Editing an antibody Fv against an IS110-like transposase protein

The target was a transposase IS110-like N-terminal domain-containing protein from Actinomycetes.

Its sequence, possibly a single domain of that protein, was: MDVVHPRCAGIDCSKKDAKVCVRIQGHGRRGASSTVTTWGAMTSQILALREHLIAQKVTCVVIESTSDYWKPFYYLLDDELNMMLINASRVRNVPGRKTDVSDAAWLADLGAHGLVTASLVPPPPIRVGGK

The starting Fv, numbered sequentially along each chain, was: VH: QVQLQESGPGLVKPSQTLSLTCSFSGFSLSTSRFRVGWIRQPSGKGLEWLAHINWLDIKRYNPSLKSRLTISKDTSKNQVSLKITSVTAADTAVYFCAHSSPFTNGYTYWGQGTLVTVSS VL: DIQMTQSTSSLSASVGDRVTITCRASQSISSLLNWYQQKPGKAVKLLIYYADFLQSGVPSRFSGSGSGTDYTLTISSLQQEDFATYFCQQSRGTPRTFGQGTKLEIK

This is the structural model for those sequences.
């Protein structure tokens, strides 16, 4: 598959934290490197994640909408980063899914190859108070 | 193809509220992920970003103008609107609306602009 | 606010020339920078996003480069239709801010 985002991130949210993979299309053998880190869901930690992703020069950030845990991350990151909100059930059978990678790494791989644009869900009706 | 059209009053008196509307064609606000911004340009001057709104109704305002600005969307009319209260001559400018797709993170499509003059 | 500075307000060049337009940010913007072309009476056109990605439909003679605080737009072989004002814009913070513009005059 063609790589459209050589520097991409995936965010796998849970109740208290999120696993974040930064995937960077490599040189040398032309493979990709992936680094997974864990970030808390409090505002100060999400803002630190924002600075980290900006410093990594990611051009796409994929986040899953299966629960409500994505909302604080999306709303605090969306202004500076290209956030791609997806429904994972629509992408579970996408080619290239590897059983031995984390969900965050899988989301980053989808973003790197541009596979998430075909899987975007309609805008939700839910209003979110945020600044 | 995506097109944006600004609509505004042309002439507004000082202290009044300026109301602007951006209408879209080739693109639906009710079914699409979007971010729409308002940018203005006084005659012979640079561009000044005013505000943007996204598909989740998240709004951001230029802090220098925040108390005077209100951005809103009406997805049933396929429109985004901007209000600027208490206008002065400094608000005289060409007003643009623009669409920022998530893929580019830049303003991909712009309207032609609408001139608003604030004059007694 | 992040201030964007285009130190050259006007630039004259001939068709076929290589032209470089520069833009400096008051703090690091980590390649969250866009370039636009504005012609009188026309809609503004996006040329470059994320500092060096070419927007669809933009001729390949346009390219962008830079990182941190310093960014460049290059036109490798200037054409008659490239007479315009060019603006940089940062997407790092709120408010979004633009450079003052560089007017490119073609003989």
């Amino acid at each position: 598959m063609d790589v459209v985002h050589p520097r991409c991130a995936g965010i796998d949210c849970s109740k208290k934290d999120a696993k974040v993979c930064v995937r960077i299309q490599g040189h040398g053998r032309r493979g990709a490197s992936s680094t997974v880190t864990t970030w808390g869901a409090m505002t100060s930690q999400i803002l630190a994640l924002r600075e980290h992703l900006i410093a990594q020069k990611v051009t796409c950030v994929v986040i899953e909408s299966t629960s409500d845990y994505w909302k604080p991350f999306y709303y605090l990151l969306d202004d500076e980063l290209n956030m791609m909100l997806i429904n994972a059930s629509r992408v579970r059978n996408v080619p290239g899914r590897k059983t031995d990678v984390s969900d965050a790494a899988w989301l980053a791989d989808l973003g790197a190859h541009g596979l998430v644009t075909a899987s975007l869900v309609p805008p939700p009706p839910i209003r979110v108070g945020g600044k | 193809q995506v097109q944006l059209q600004e609509s505004g009053p042309g002439l507004v008196k000082p202290s009044q509220t300026l109301s602007l509307t951006c209408s879209f064609s080739g693109f639906s606000l009710s079914t699409s992920r979007f971010r729409v911004g308002w940018i203005r340009q006084p005659s012979g001057k640079g561009l000044e970003w005013l505000a943007h709104i996204n598909w989740l109704d998240i709004k951001r305002y230029n802090p220098s103008l925040k108390s005077r600005l209100t951005i809103s969307k009406d997805t049933s009319k396929n429109q985004v609107s901007l209000k600027i209260t208490s206008v002065t001559a400094a608000d005289t400018a060409v007003y643009f609306c623009a669409h920022s797709s998530p893929f580019t993170n830049g303003y991909t499509y712009w309207g032609q602009g609408t001139l608003v003059t604030v004059s007694s | 606010d992040i201030q964007m500075t285009q130190s050259t307000s006007s630039l004259s060049a001939s068709v076929g020339d290589r032209v470089t337009i520069t833009c400096r940010a008051s703090q690091s913007i980590s390649s969250l920078l866009n370039w636009y072309q504005q012609k009188p009476g026309k809609a503004v056109k996006l040329l470059i996003y994320y500092a060096d990605f070419l927007q669809s439909g933009v001729p390949s003679r346009f390219s962008g480069s830079g990182s941190g605080t310093d960014y460049t737009l290059t036109i490798s072989s200037l054409q008659q239709e490239d007479f315009a004002t060019y603006f940089c814009q940062q997407s790092r913070g709120t408010p979004r801010t633009f450079g003052q513009g560089t007017k490119l005059e073609i003989k």

All structures here were computed, and the effects on binding are predictions that have not been checked by experiment.

The first step changed VL leucine 32 to isoleucine and VL serine 91 to threonine, and the pair was predicted to weaken binding. VL Leu32, in CDR-L1, had rested against the target's helical residue Ile54, while VL Ser91, in CDR-L3, had only grazed target Asp79 and Glu80. Both replacements branch close to the backbone, which may have been awkward here. However, the variant could not be placed reliably on the target, and neither edit could be blamed alone. The starting Fv remained the working design.

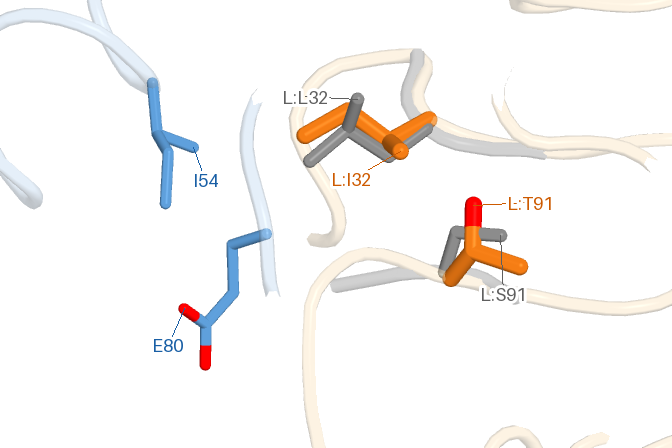
VL leucine 32 to isoleucine and serine 91 to threonine are overlaid on the earlier pose near target Ile54 and Glu80, with old side chains gray, new ones orange and target residues blue. These views use one predicted model apiece and draw its polar contacts as dashes; only those that persist from model to model count as bonds in the text.

Changing VL arginine 96 to glycine, in CDR-L3, was expected to hurt. The arginine had formed a salt bridge with target Asp79 and a hydrogen bond to that residue's backbone. Glycine has no side chain to do either job, and it can also loosen a loop. Losing the partner for Asp79 was a plausible cause, though no dependable model of the complex emerged to confirm it. The arginine stayed.

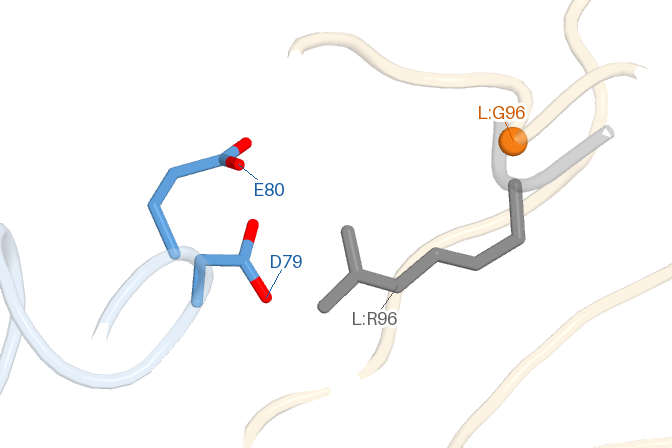
VL arginine 96 to glycine is shown beside target Asp79 and Glu80.

The next step combined VH arginine 35 to asparagine with VL leucine 32 to isoleucine, and it was predicted to be damaging. VH Arg35, in CDR-H1, had paired with the charge of target Asp78 and hydrogen-bonded to its backbone, while VL Leu32 had lain against target Ile54. The variant's position on the target was uncertain. Isoleucine at VL 32 had now appeared in two unfavorable pairs, which cast suspicion on it without isolating its effect. Neither edit was kept.

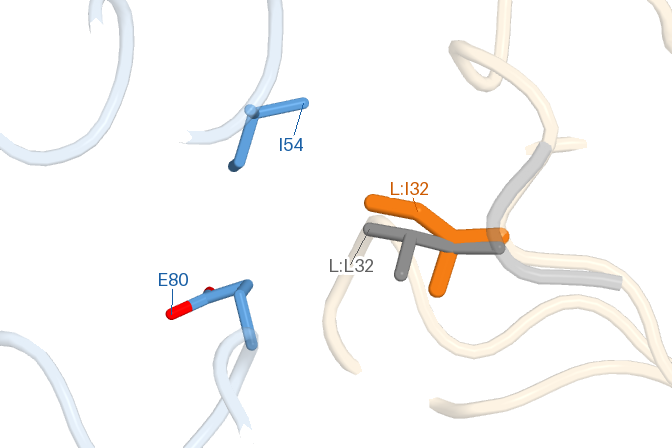
VL leucine 32 to isoleucine is laid onto the earlier pose, next to target Ile54 and Glu80.

In CDR-L3, VL arginine 92 to tyrosine was predicted to weaken binding. This arginine had mixed surroundings: it formed a salt bridge with target Glu51 and leaned on Ile54, but also sat near the positive charge of target Arg50. A neutral tyrosine would remove the repulsion and the salt bridge together. The result suggested that the arginine was worth more than it cost, although the model was too uncertain to show what the tyrosine did. The working design was unchanged.

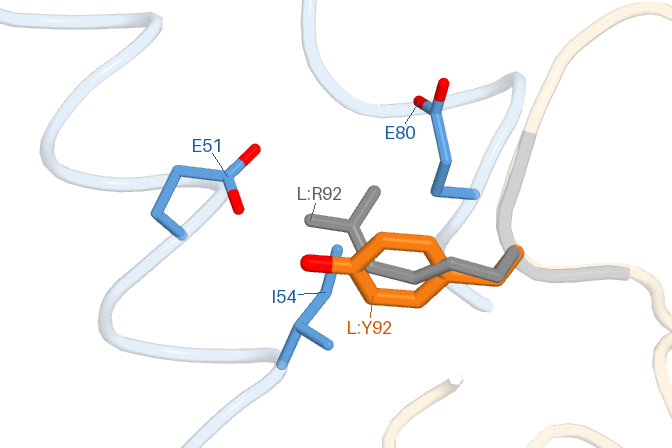
VL arginine 92 to tyrosine is superimposed on the earlier pose, with target Glu51, Ile54 and Glu80.

VH serine 32 to isoleucine, in CDR-H1, was expected to hurt. The serine had made no consistent contact with the target, and the variant had no trustworthy bound arrangement, so the contacts did not explain the result. The serine was retained.

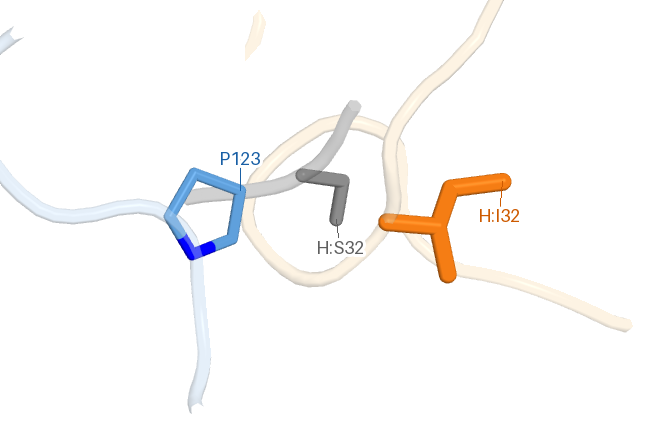
VH serine 32 to isoleucine is shown with target Pro123.

Then came VL serine 31 to proline with VL tyrosine 50 to glycine, a combination predicted to be damaging. VL Ser31, in CDR-L1, had just brushed target Lys57, and VL Tyr50, in CDR-L2, had sat against target Thr59. Proline restricts the backbone, while glycine takes away the whole aromatic ring. Either could have mattered, and the variant gave no convincing complex to inspect. Both edits were dropped.

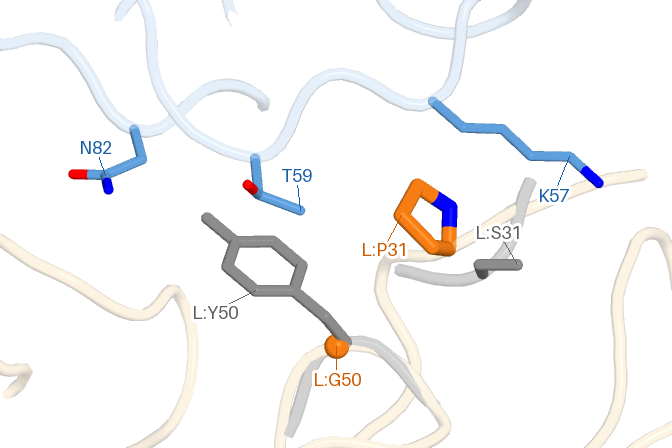
VL serine 31 to proline and tyrosine 50 to glycine are overlaid on the earlier pose near target Lys57, Thr59 and Asn82.

Changing VL serine 30 to arginine was predicted to weaken binding. This small CDR-L1 residue had tucked against target Ile54. An arginine might in principle have reached target Glu51 nearby, but no reliable structure supported such a pairing. The edit was set aside.

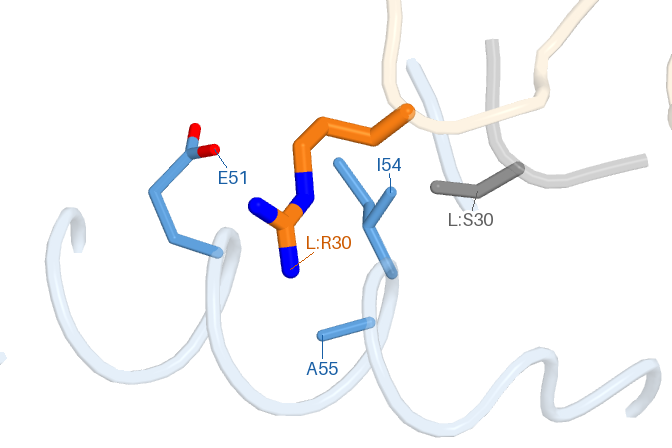
VL serine 30 to arginine is shown alongside target Glu51, Ile54 and Ala55.

At the same position, VL serine 30 to tyrosine was also expected to hurt. A ring offered more surface for target Ile54 than serine did, yet the binding mode again came out uncertain. Since two large, chemically different side chains had both fared poorly, the spot may have favored a small residue. The working design was still the starting Fv.

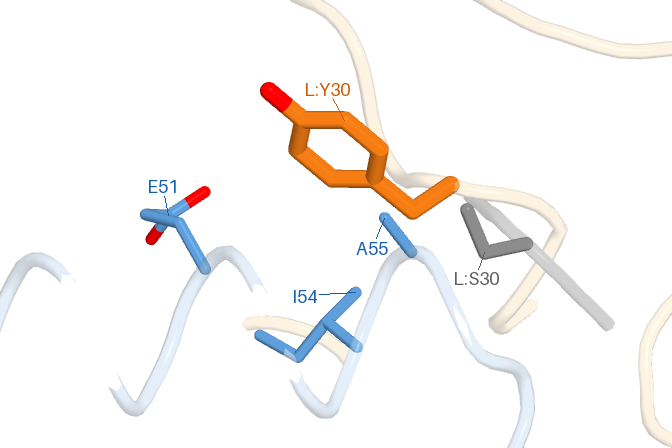
VL serine 30 to tyrosine is shown with target Glu51, Ile54 and Ala55.

The next step changed VH arginine 33 to asparagine and VH isoleucine 58 to histidine, and it was predicted to strengthen binding greatly. In CDR-H1, VH Arg33 had hydrogen-bonded to the backbone of target Met83 and rested on Met84. The shorter asparagine gave up that bond but stayed against Met84. In CDR-H2, VH His58 preserved the isoleucine's contact with target Tyr75 and added a hydrogen bond to Asp78, which a hydrocarbon side chain could not provide.

Other residues gained contacts too. VH Asn54 hydrogen-bonded to target Tyr74, VH Trp55 reached target Val121, and VH Pro102 met target Met84. The VH loops seemed to have settled into a better overall fit, though the credit could not be divided between the edits. Both were carried into the new working design.

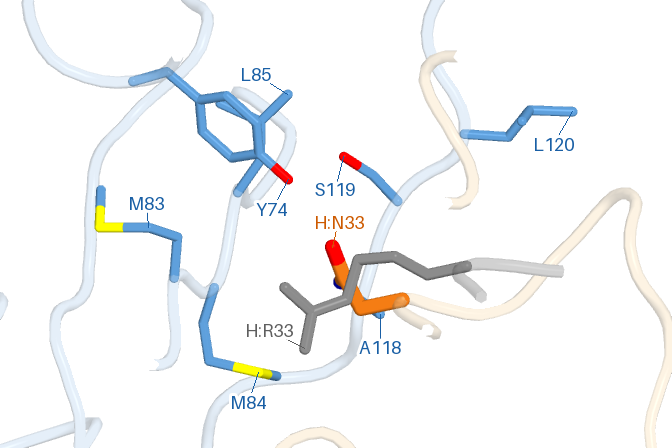
VH arginine 33 to asparagine is shown among target Tyr74, Met83, Met84, Leu85, Ala118, Ser119 and Leu120.

On that background, VH tryptophan 55 to leucine together with VL phenylalanine 53 to asparagine was predicted to be tolerated, with little net change. VH Trp55, in CDR-H2, had hydrogen-bonded to target Tyr74 and lain against Leu85 and Val121, whereas leucine only skimmed Tyr74. In CDR-L2, the contact of VL Phe53 with target Thr59 faded to a light touch. VH Arg60 also lost its packing against target Asp79, and VH Asn105 its hydrogen bond to the backbone of target Glu80. The contacts did not explain why these losses cost so little. With no gain to offer, the pair was not adopted.

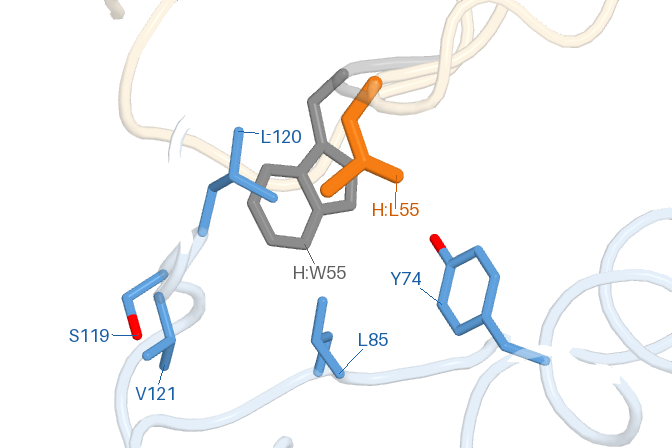
VH tryptophan 55 to leucine is shown with target Tyr74, Leu85, Ser119, Leu120 and Val121.

Pairing VH leucine 56 to tyrosine with VL leucine 32 to phenylalanine was predicted to be severely damaging. VH Leu56, in CDR-H2, had nestled against target Trp70 and Tyr74, and VL Leu32 against target Ile54. Each edit put a larger, rigid ring where a leucine had fitted against a helix. Crowding at one or both sites was a reasonable guess, but the variant could not be positioned with any certainty. Both leucines stayed.

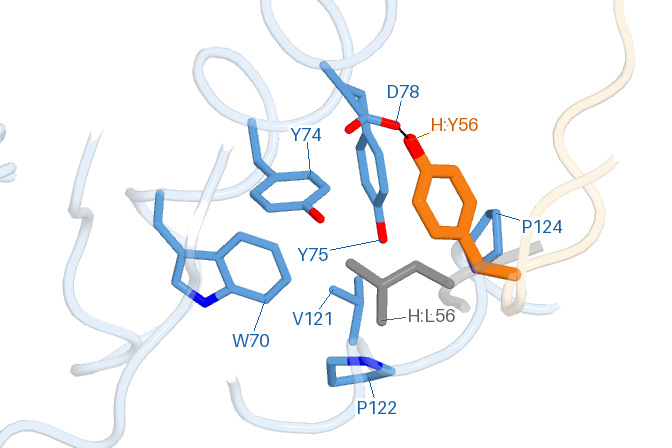
VH leucine 56 to tyrosine is shown amid target Trp70, Tyr74, Tyr75, Asp78, Val121, Pro122 and Pro124.

VH arginine 35 to leucine was expected to leave binding about the same. The salt bridge and backbone hydrogen bond to target Asp78 disappeared, and the leucine found no lasting contact. Elsewhere, VL Tyr50 gained a contact with target Lys57, while VH Trp55 lost its contact with target Val121. The salt bridge thus appeared dispensable on this background, perhaps because target Asp78 had other partners available in CDR-H2. The working design kept its arginine.

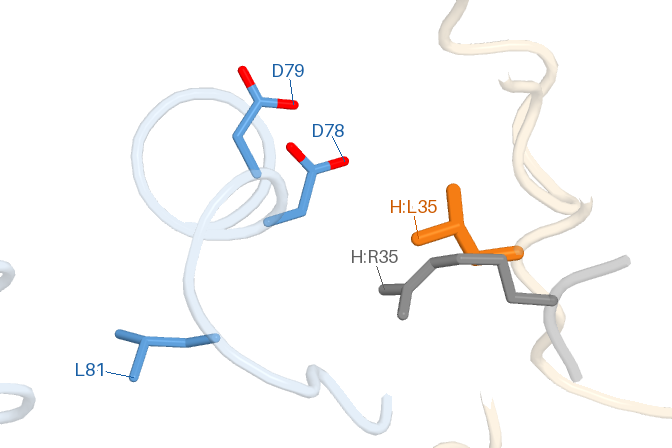
VH arginine 35 to leucine is shown near target Asp78, Asp79 and Leu81.

Changing VH tryptophan 55 to tyrosine and VL leucine 32 to valine was predicted to weaken binding. The tyrosine made only glancing contact with target Tyr74 and Leu85, in place of the tryptophan's hydrogen bond and packing. The shorter valine scarcely reached target Ile54, although VL Arg92 now leaned on that residue. Because an earlier pair had removed the tryptophan at little cost, the valine was a plausible culprit, but this step did not separate the two. Neither edit went forward.

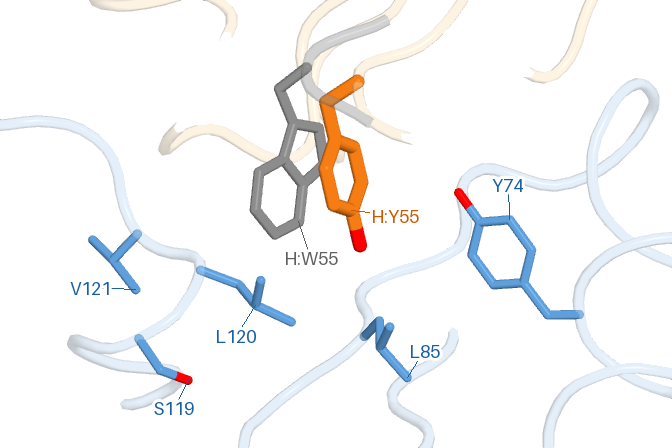
VH tryptophan 55 to tyrosine is shown beside target Tyr74, Leu85, Ser119, Leu120 and Val121.

In CDR-H3, VH threonine 104 to isoleucine was expected to help. The threonine had hardly met target Asn82, whereas the isoleucine hydrogen-bonded to it through its own backbone. On either side, VH Phe103 gained packing against target Val62, and VH Asn105 against target Glu80. Isoleucine keeps threonine's branching but is larger and nonpolar. Since the gains involved its backbone and neighbors, it probably acted by changing how the loop sat. This edit joined the working design.

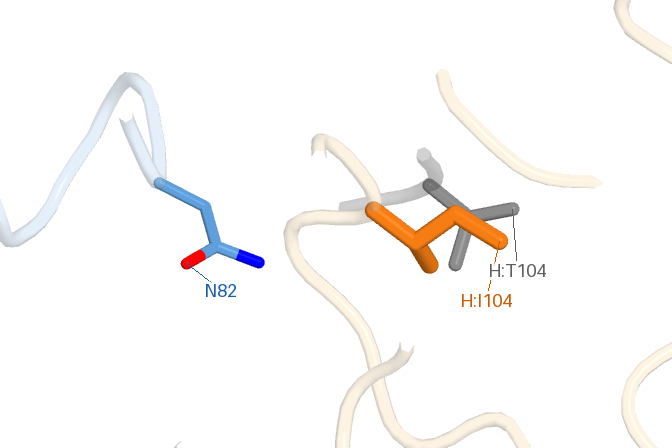
VH threonine 104 to isoleucine is shown with target Asn82.

That made the best design overall, predicted to bind far better than the starting Fv. It carried VH arginine 33 to asparagine, VH isoleucine 58 to histidine and VH threonine 104 to isoleucine, with VL unchanged, and its interface was modeled with confidence.

Its sequence was: VH: QVQLQESGPGLVKPSQTLSLTCSFSGFSLSTSNFRVGWIRQPSGKGLEWLAHINWLDHKRYNPSLKSRLTISKDTSKNQVSLKITSVTAADTAVYFCAHSSPFINGYTYWGQGTLVTVSS VL: DIQMTQSTSSLSASVGDRVTITCRASQSISSLLNWYQQKPGKAVKLLIYYADFLQSGVPSRFSGSGSGTDYTLTISSLQQEDFATYFCQQSRGTPRTFGQGTKLEIK

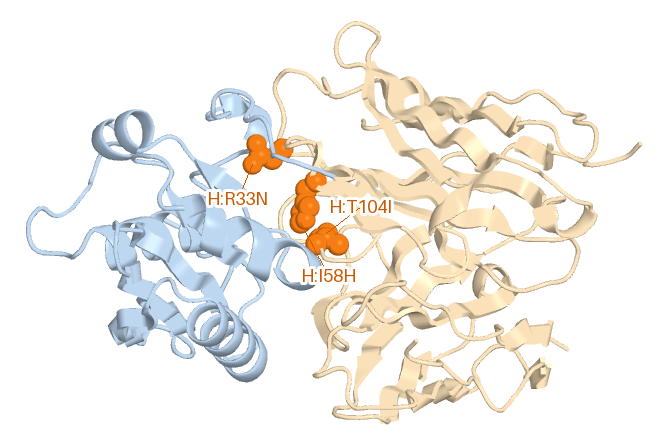
The whole final complex is shown with the target pale blue, the binder pale orange and the side chains that differ from the start as orange spheres.

Taken together, the predictions favored a binder that met the target's acidic residues with positive or polar side chains. In the final model, VH Arg35 and Asn54 engaged target Asp78, VH Arg60 and VL Arg96 engaged target Asp79, and VL Arg92 paired with target Glu51. Single edits supported keeping both of those VL arginines, whereas VH Arg35 could give way to leucine.

Around those charges, the predictions favored well-fitted hydrophobic contacts: VH Leu56 against target Trp70, Tyr74 and Tyr75, VL Leu32 against target Ile54, and VH Phe103 against target His5, Cys60, Val62 and Met84. They preferred isoleucine at VH 104, with its backbone bonded to target Asn82. As a pair, they also preferred a compact polar asparagine at VH 33, which ended up bonded to the backbone of target Leu85, and a histidine at VH 58 against target Tyr75. The rings at VH 55 and VL 53 appeared more negotiable.

The predictions argued against large residues at VL 30, isoleucine at VH 32, and proline at VL 31 combined with glycine at VL 50. They also suggested leaving the leucines at VL 32 and VH 56 alone, since every variant that altered either was expected to bind less well, although those edits were only ever tried in pairs.